Reading substitutions in a nanobody against a DUF1330 protein

The nanobody covers a patch of helix, strand and loop on a DUF1330 domain-containing protein from Methylorubrum extorquens. The patch combines nonpolar side chains, charged groups and a glycine-rich loop.

Target sequence: MAKGFWIVRVDVSDAEAYKAYAAANGAAFARFGGRFLVRGGAFEAVAGQARARNVIVEFPSYDDALACWNSDLYQSARALQKGGAEADILVIEGYDGPQPVVSEPSPMPGTASE

Starting nanobody: QVQLVESGGGSVQAGGSLRLSCAASGSISSKYAMAWFRQAPGKGREGVAVIDFDPHYTDAVKGRFTISQDNAKNTLYLQMNSLKPEDTAMYYCAAKDLLEALRSGLWRLEGYYWGQGTQVTVSS

The predicted pose of the binder on its target:
């Protein structure tokens, strides 16, 4: 079963409110099996514009990720932001198919046993 | 203006543990990113750990050091386990406006208020 993810890009305008939200949101992640893969780490905006804080949370499935977002537990924590943050957030299905591989170079036509 | 006072430094043998404390005057409040930096003799000041909304660590200390904060006591902590001789340094408590820290970088020195430091010496 493919994992589910939140991709969260946030600009914070009220540090106190956002800290209250951040302190409260862990219960929801724990209940729905959320696991931080990215949590406000250093970044470089290498193309386009980036928001100041970026987070990726992994869940056991897309349905778990969506259920966490829709839960009263999470939404009660989110309300603590009181409009002190602006975010682009999506819930997305993971990819568990083949990964890119390095192709083996074709043998060069050439001299035997040189 | 935030004033910061470190304590808990000392000498310890390699493999030992120490716990640093940082008492803040005034409100250490949810408006600051709180950090520990360190400076070995003859070297520049480097990051160790920082809390914005979450704890962050440099690679040199991951898995060995734990930063924590007690808002009720207005105190920042650094639990240092499995200490190594290369951890020998003056350790500084630091605070930076949290929104500024998010925009400019948690590990950049500019904008931090600094304590006077506490010495940690790790002998082999």
């Amino acid at each position: 079963m493919a994992k589910g993810f939140w991709i969260v890009r946030v600009d914070v305008s009220d540090a106190e409110a956002y800290k209250a939200y951040a302190a409260a949101n862990g219960a929801a992640f724990a209940r729905f099996g959320g696991r931080f893969l990215v949590r406000g780490g250093a970044f470089e905006a290498v193309a386009g514009q980036a928001r100041a804080r970026n987070v990726i949370v992994e869940f056991p499935s897309y349905d778990d990720a969506l259920a966490c977002w829709n839960s009263d537990l999470y939404q009660s924590a989110r309300a603590l932001q009181k409009g002190g943050a602006e975010a682009d957030i999506l819930v997305i299905e993971g990819y568990d198919g083949p990964q890119p591989v390095v192709s083996e170079p074709s043998p060069m036509p050439g001299t035997a046993s040189e | 203006q935030v004033q910061l006072v470190e304590s808990g430094g000392g000498s310890v043998q390699a493999g030992g543990s120490l716990r640093l404390s940082c008492a803040a005057s005034g409100s250490i409040s949810s408006k600051y990113a709180m950090a520990w930096f360190r400076q070995a003799p003859g070297k520049g000041r480097e990051g160790v750990a920082v809390i914005d909304f979450d704890p962050h660590y440099t690679d040199a200390v991951k898995g060995r050091f734990t930063i924590s904060q007690d808002n009720a006591k207005n105190t920042l902590y650094l639990q240092m386990n499995s200490l190594k001789p290369e951890d020998t340094a003056m350790y500084y408590c630091a605070a930076k406006d949290l929104l500024e820290a998010l925009r400019s970088g948690l590990w950049r020195l500019e904008g931090y208020y600094w304590g006077q430091g506490t010495q940690v010496t790790v002998s082999s």

All structures and outcomes here are computed, with no experimental test behind them. Numbering is sequential along each chain, rather than by an antibody scheme. Substitutions are always in the binder, and each candidate is compared with the reference, the best design so far.

1. Problem: What follows from Leu99→Glu and Leu102→Pro in CDR3? Solution: The pair is strongly disfavored by the calculation, which finds no reliable pose. Both leucines covered target Val12, and Leu99 also reached target Ser13 and Ala15. A charge on this surface or a proline constraining the loop could each be responsible.

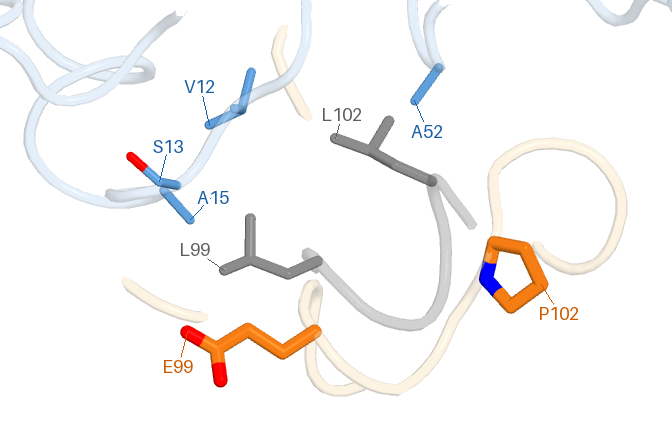
Leu99→Glu and Leu102→Pro near target Val12, Ser13 and Ala15, with old side chains gray, new ones orange and target residues blue. Dashes in these pictures mark polar contacts in a single prediction; the text goes by what most predictions agree on, which may be fewer bonds.

2. Problem: How does Leu99→Phe fare alone? Solution: It is predicted to bind far worse, with no trustworthy placement. The side chain stays hydrophobic, so the ring may simply be too bulky for the space beside target Val12, Ser13 and Ala15.

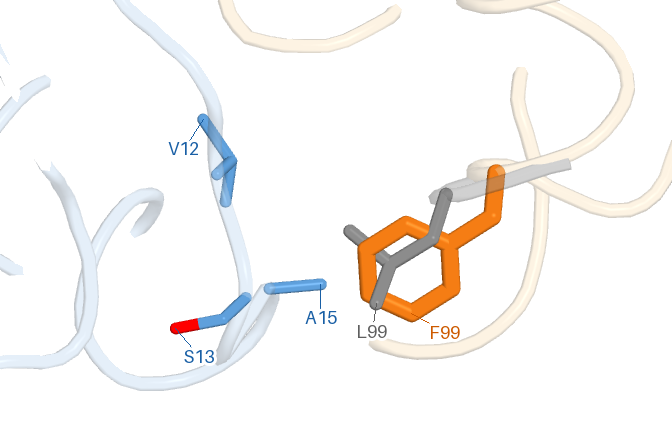
Leu99→Phe beside target Val12, Ser13 and Ala15.

3. Problem: What does Phe53→Ile do in CDR2? Solution: Predicted affinity is about unchanged, and the reference stays. Isoleucine keeps target Tyr18, Lys19 and Arg53 but gives up Val12 and Ala22. Binder Asp52 trades its salt bridge with target Arg53 for a backbone hydrogen bond with Lys19. An aromatic ring appears dispensable here.

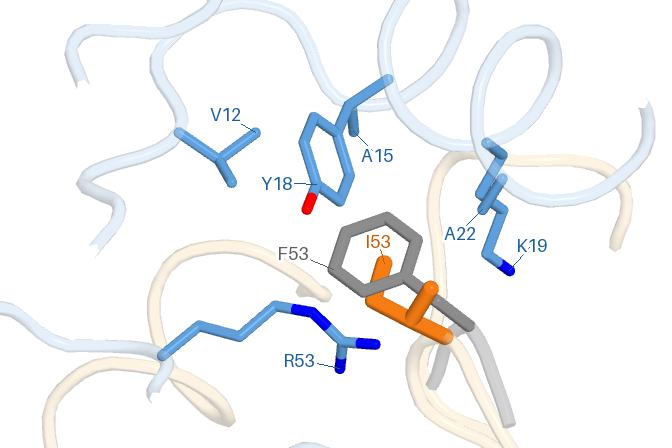
Phe53→Ile among target Val12, Tyr18, Lys19, Ala22 and Arg53.

4. Problem: How do Ser30→Asp in CDR1 and Asp54→Thr in CDR2 compare with the reference? Solution: They are expected to reduce affinity sharply, and the pose becomes uncertain. Ser30 lay against target Glu16, which could repel an aspartate. Threonine cannot replace Asp54's salt bridges to target Arg39 and Arg53. Either change might explain the loss.

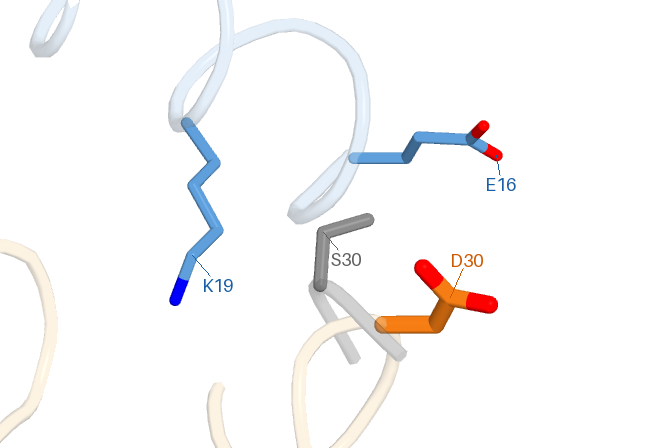
Ser30→Asp beside target Glu16 and Lys19.

5. Problem: What happens with Phe53→Arg and Leu102→Asn? Solution: The calculation strongly disfavors them and settles on no dependable complex. Arginine would bring positive charge near target Lys19 and Arg53, while asparagine would remove nonpolar cover from target Val12. Their effects cannot be separated.

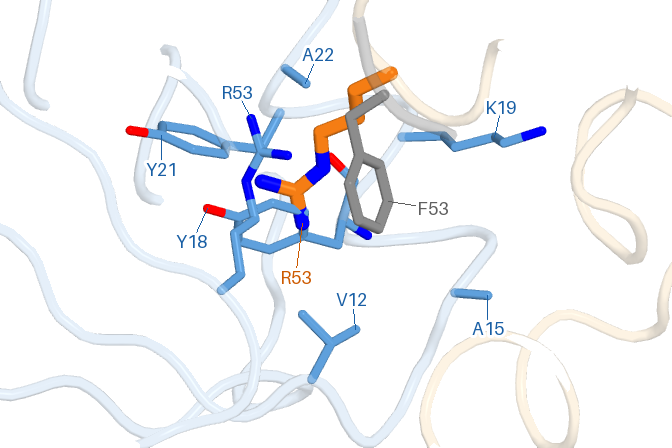
Phe53→Arg, laid onto the earlier design's pose, near target Tyr18, Lys19 and Arg53.

6. Problem: What is the effect of Lys31→Ser in CDR1 with Phe53→Tyr? Solution: This candidate is predicted to bind much worse, without a credible pose. Lys31 only grazed target Ala15, whereas Phe53 sat among several target side chains. The added hydroxyl may fit poorly there, though losing the lysine could also matter.

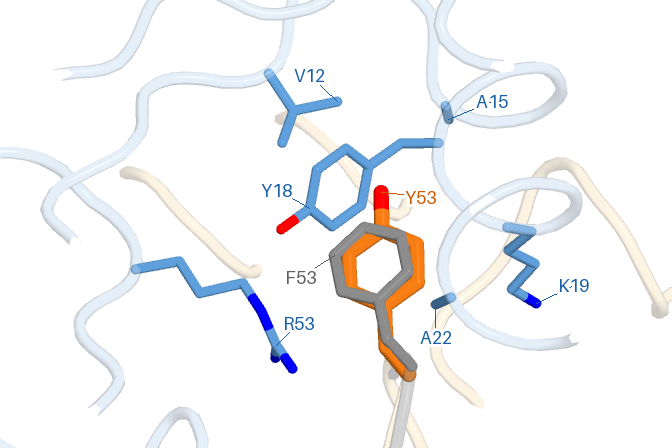
Phe53→Tyr among target Val12, Tyr18, Lys19, Ala22 and Arg53.

7. Problem: What comes of Phe53→Met with Leu106→Phe in CDR3? Solution: The pair is expected to enhance affinity and becomes the reference. Methionine retains target Tyr18, Lys19, Ala22 and Arg53, although the Val12 contact and binder Asp52's salt bridge disappear. Phe106 brushes target Gly40, Gly41 and Ala42, where leucine brushed only Gly40. Flexible packing and broader loop coverage may both contribute.

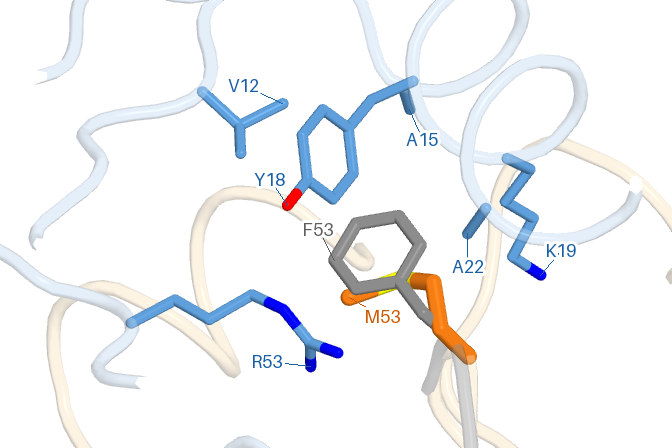
Phe53→Met among target Tyr18, Lys19, Ala22 and Arg53.

8. Problem: How does the calculation treat Met53→Leu with Leu99→Ser? Solution: It disfavors them heavily. Leu53 misses target Ala22, and Ser99 leaves target Val12 and Ser13, scarcely reaching Ala15. Binder Tyr32 also loses its backbone hydrogen bond with target Lys19. Reduced nonpolar packing plausibly outweighs a new hydrogen bond from binder His56 to the target Gly40 backbone.

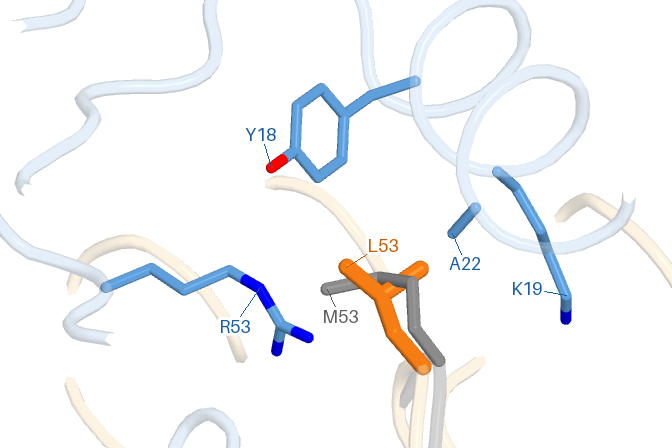
Met53→Leu near target Tyr18, Lys19, Ala22 and Arg53.

9. Problem: What does Leu99→Ile do? Solution: It is predicted to bind better and is carried forward. Isoleucine holds target Val12 and Ser13 but no longer rests against Ala15, so added contact does not explain the gain. Its branching near the backbone may suit the loop's shape.

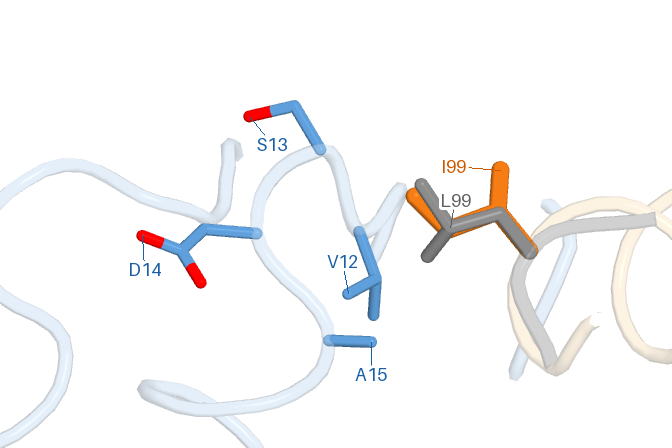
Leu99→Ile beside target Val12, Ser13 and Ala15.

10. Problem: What follows from Phe106→Ile? Solution: The substitution is expected to reduce affinity. In the current reference the ring lies against target Gly41, while isoleucine makes no lasting target contact. Glycine exposes the backbone, which a broad, flat side chain probably covers better.

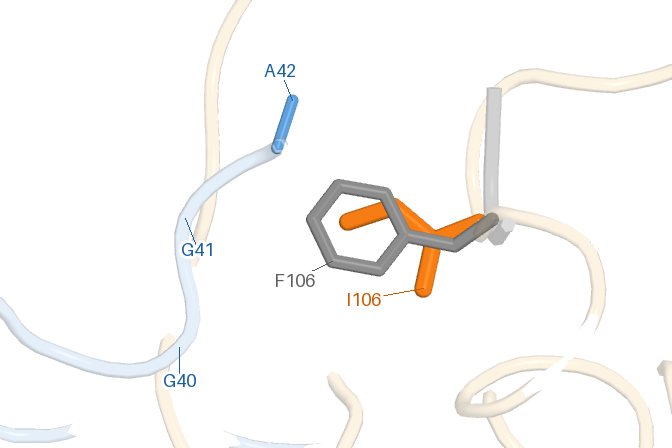
Phe106→Ile by target Gly40, Gly41 and Ala42.

11. Problem: How does Leu98→Ala in CDR3 fare? Solution: It is disfavored by the calculation. Leucine rested on target Ala15 and Lys19, which alanine hardly reaches, and binder Met53 loses target Ala22. Binder His56 gains hydrogen bonds to the backbone of target Arg39 and Gly40, apparently too little to replace that packing.

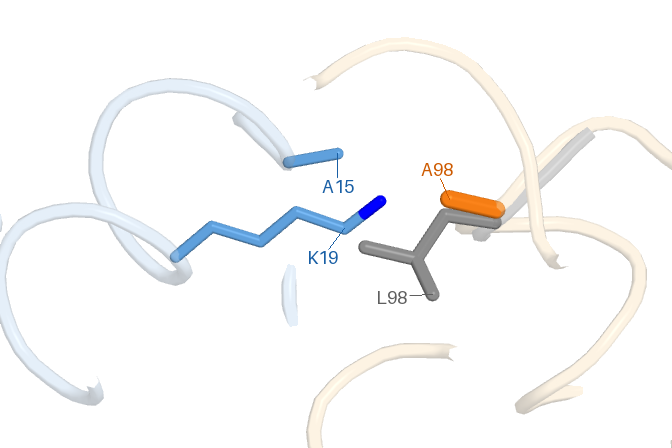
Leu98→Ala facing target Ala15 and Lys19.

12. Problem: What is the effect of Ser29→Gln and Tyr32→Ser in CDR1? Solution: The calculation favors the pair, making it the new reference. Both positions keep their backbone hydrogen bonds with target Lys19. Binder Ser30 gains a hydrogen bond to target Glu16 and binder Lys31 settles against it, while Phe106 loosens from target Gly41. The benefit may come through these CDR1 neighbors, and neither substitution can be credited alone.

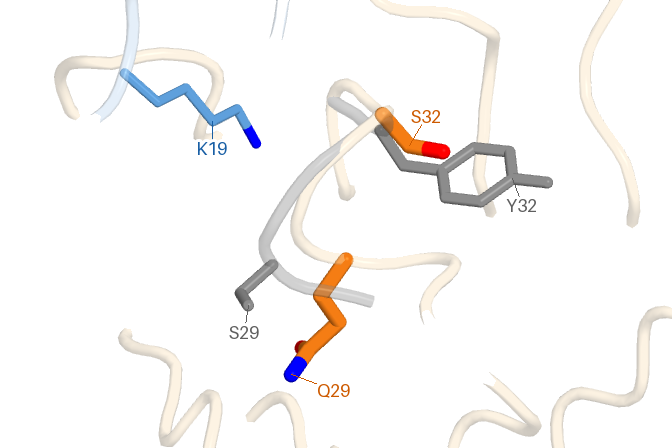
Ser29→Gln and Tyr32→Ser around target Lys19.

13. Problem: What happens with Phe106→His? Solution: It is predicted to bind worse. Phenylalanine skimmed target Gly40, Gly41 and Ala42, whereas histidine skims only Gly40, although binder Asp52 gains a backbone hydrogen bond with target Lys19. A larger, less polar ring seems preferable, but such light contacts explain little.

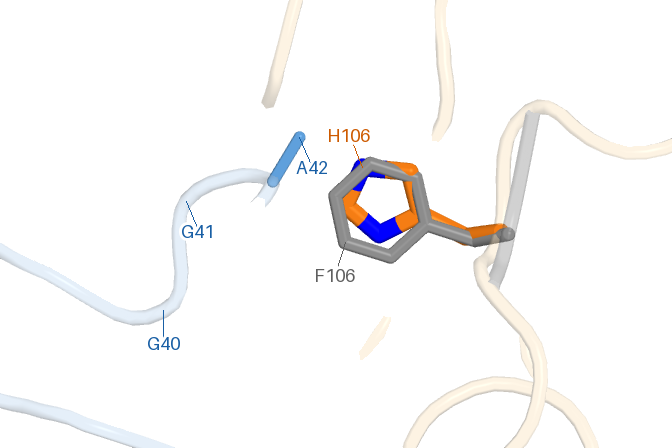
Phe106→His by target Gly40, Gly41 and Ala42.

14. Problem: What comes of Asp52→Thr in CDR2 with Leu102→Asn? Solution: A large reduction in affinity is expected. Threonine, like aspartate, only grazes target Lys19 and Arg53. Asparagine exchanges leucine's firm contact with target Val12 for faint ones with Val12, Phe43 and Ala52. Lost hydrophobic cover or lost negative charge may be the cause, and new contacts from binder His56 and Phe106 do not compensate.

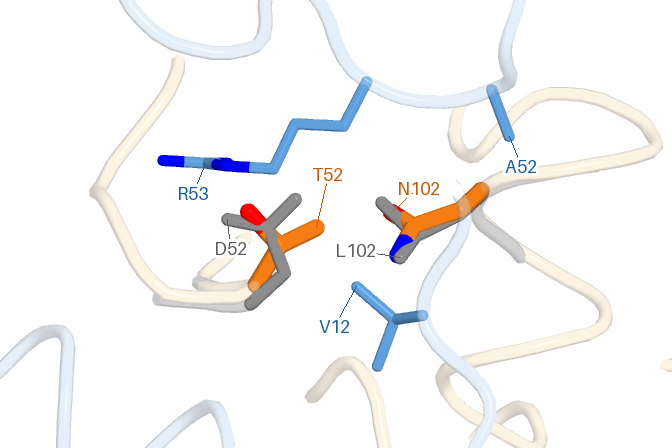
Leu102→Asn and Asp52→Thr near target Val12, Ala52 and Arg53.

15. Problem: How does Met53→Glu compare with the reference? Solution: It is predicted to bind far worse. Glutamate keeps target Lys19 and Ala22 but loses Tyr18 and Arg53, even as binder Asp52 regains its salt bridge to that arginine. Despite the positive charges nearby, this site seems to call for nonpolar packing.

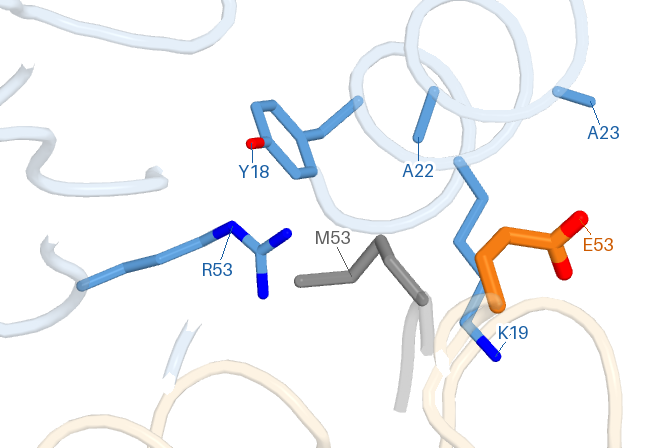
Met53→Glu among target Tyr18, Lys19, Ala22 and Arg53.

16. Problem: What do Lys31→Glu and Leu98→Gln do together? Solution: They are strongly disfavored by the calculation. Gln98 preserves contact with target Ala15 and Lys19 and adds a hydrogen bond to Lys19. However, both Glu31 and binder Ser30 part from target Glu16. Charge repulsion is a plausible cause, though greater polarity at binder position 98 may contribute.

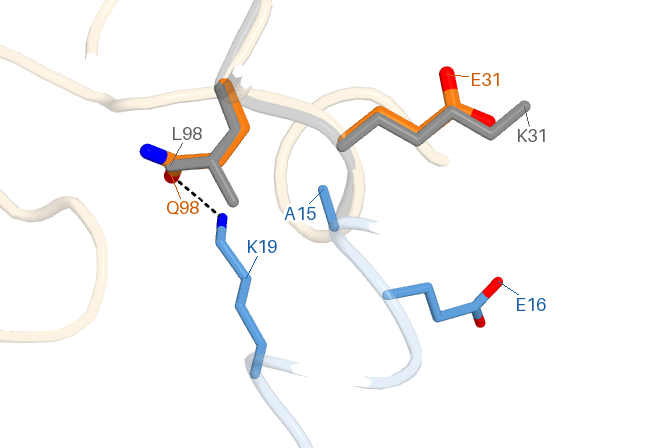
Leu98→Gln and Lys31→Glu near target Ala15, Glu16 and Lys19.

17. Problem: What follows from His56→Trp in CDR2? Solution: It is expected to reduce affinity. Tryptophan extends histidine's contact with target Gly40 to Arg39 and Gly41. Binder Asp52 also gains a backbone hydrogen bond with target Lys19 and a salt bridge to target Arg53. These added contacts leave the decline unexplained.

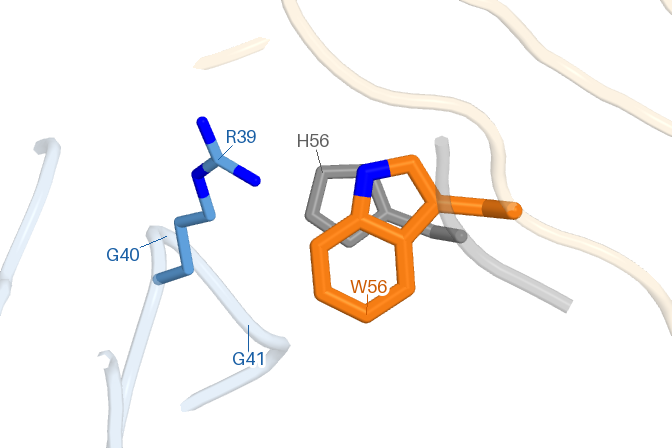
His56→Trp against target Arg39, Gly40 and Gly41.

18. Problem: How do Ser32→Asp and Asp54→Gln fare? Solution: The candidate is predicted to bind worse. Asp32 keeps the backbone hydrogen bond with target Lys19, and binder Phe106 regains target Gly41. Gln54 still lies against target Arg39, but a hydrogen bond to target Arg53 replaces the salt bridges to both arginines. Lost charge pairing is the likelier cause, although it is not tested alone.

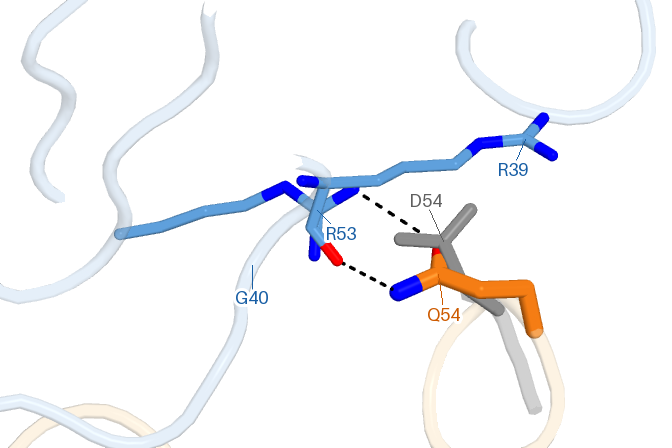
Asp54→Gln near target Arg39, Gly40 and Arg53.

The best design overall is candidate 12, carrying Ser29→Gln, Tyr32→Ser, Phe53→Met, Leu99→Ile and Leu106→Phe. It is predicted to bind far better than the starting nanobody, with a confidently modelled interface.

Final nanobody: QVQLVESGGGSVQAGGSLRLSCAASGSIQSKSAMAWFRQAPGKGREGVAVIDMDPHYTDAVKGRFTISQDNAKNTLYLQMNSLKPEDTAMYYCAAKDLIEALRSGFWRLEGYYWGQGTQVTVSS

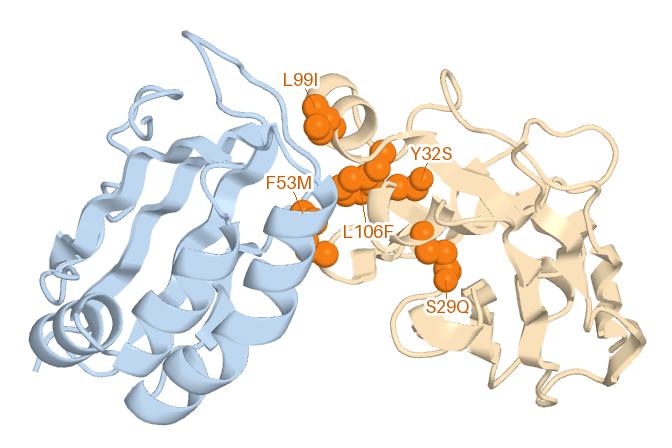
The final complex, with the target pale blue, the binder pale orange and side chains that differ from the start as orange spheres.

The predictions favor a nonpolar core on this target. Binder Met53 lies among target Tyr18, Lys19, Ala22 and Arg53, and binder Leu98 covers target Ala15 and Lys19. Binder Ile99 and Leu102 place medium-sized aliphatic side chains on target Val12.

Around that core, they favor binder Asp54 pairing with target Arg39 and Arg53, and a CDR1 that makes backbone hydrogen bonds with target Lys19 while presenting Ser30 and Lys31 to target Glu16. Beside the target's glycine loop, the binder does better with histidine than tryptophan at 56, and with phenylalanine than isoleucine or histidine at 106.

Single substitutions argue against glutamate at binder position 53, alanine at 98 and phenylalanine at 99. Paired substitutions warn, less certainly, against acids near target Glu16, polar residues over target Val12 and removing the charge of binder Asp54. Extra contacts alone do not ensure better predicted binding.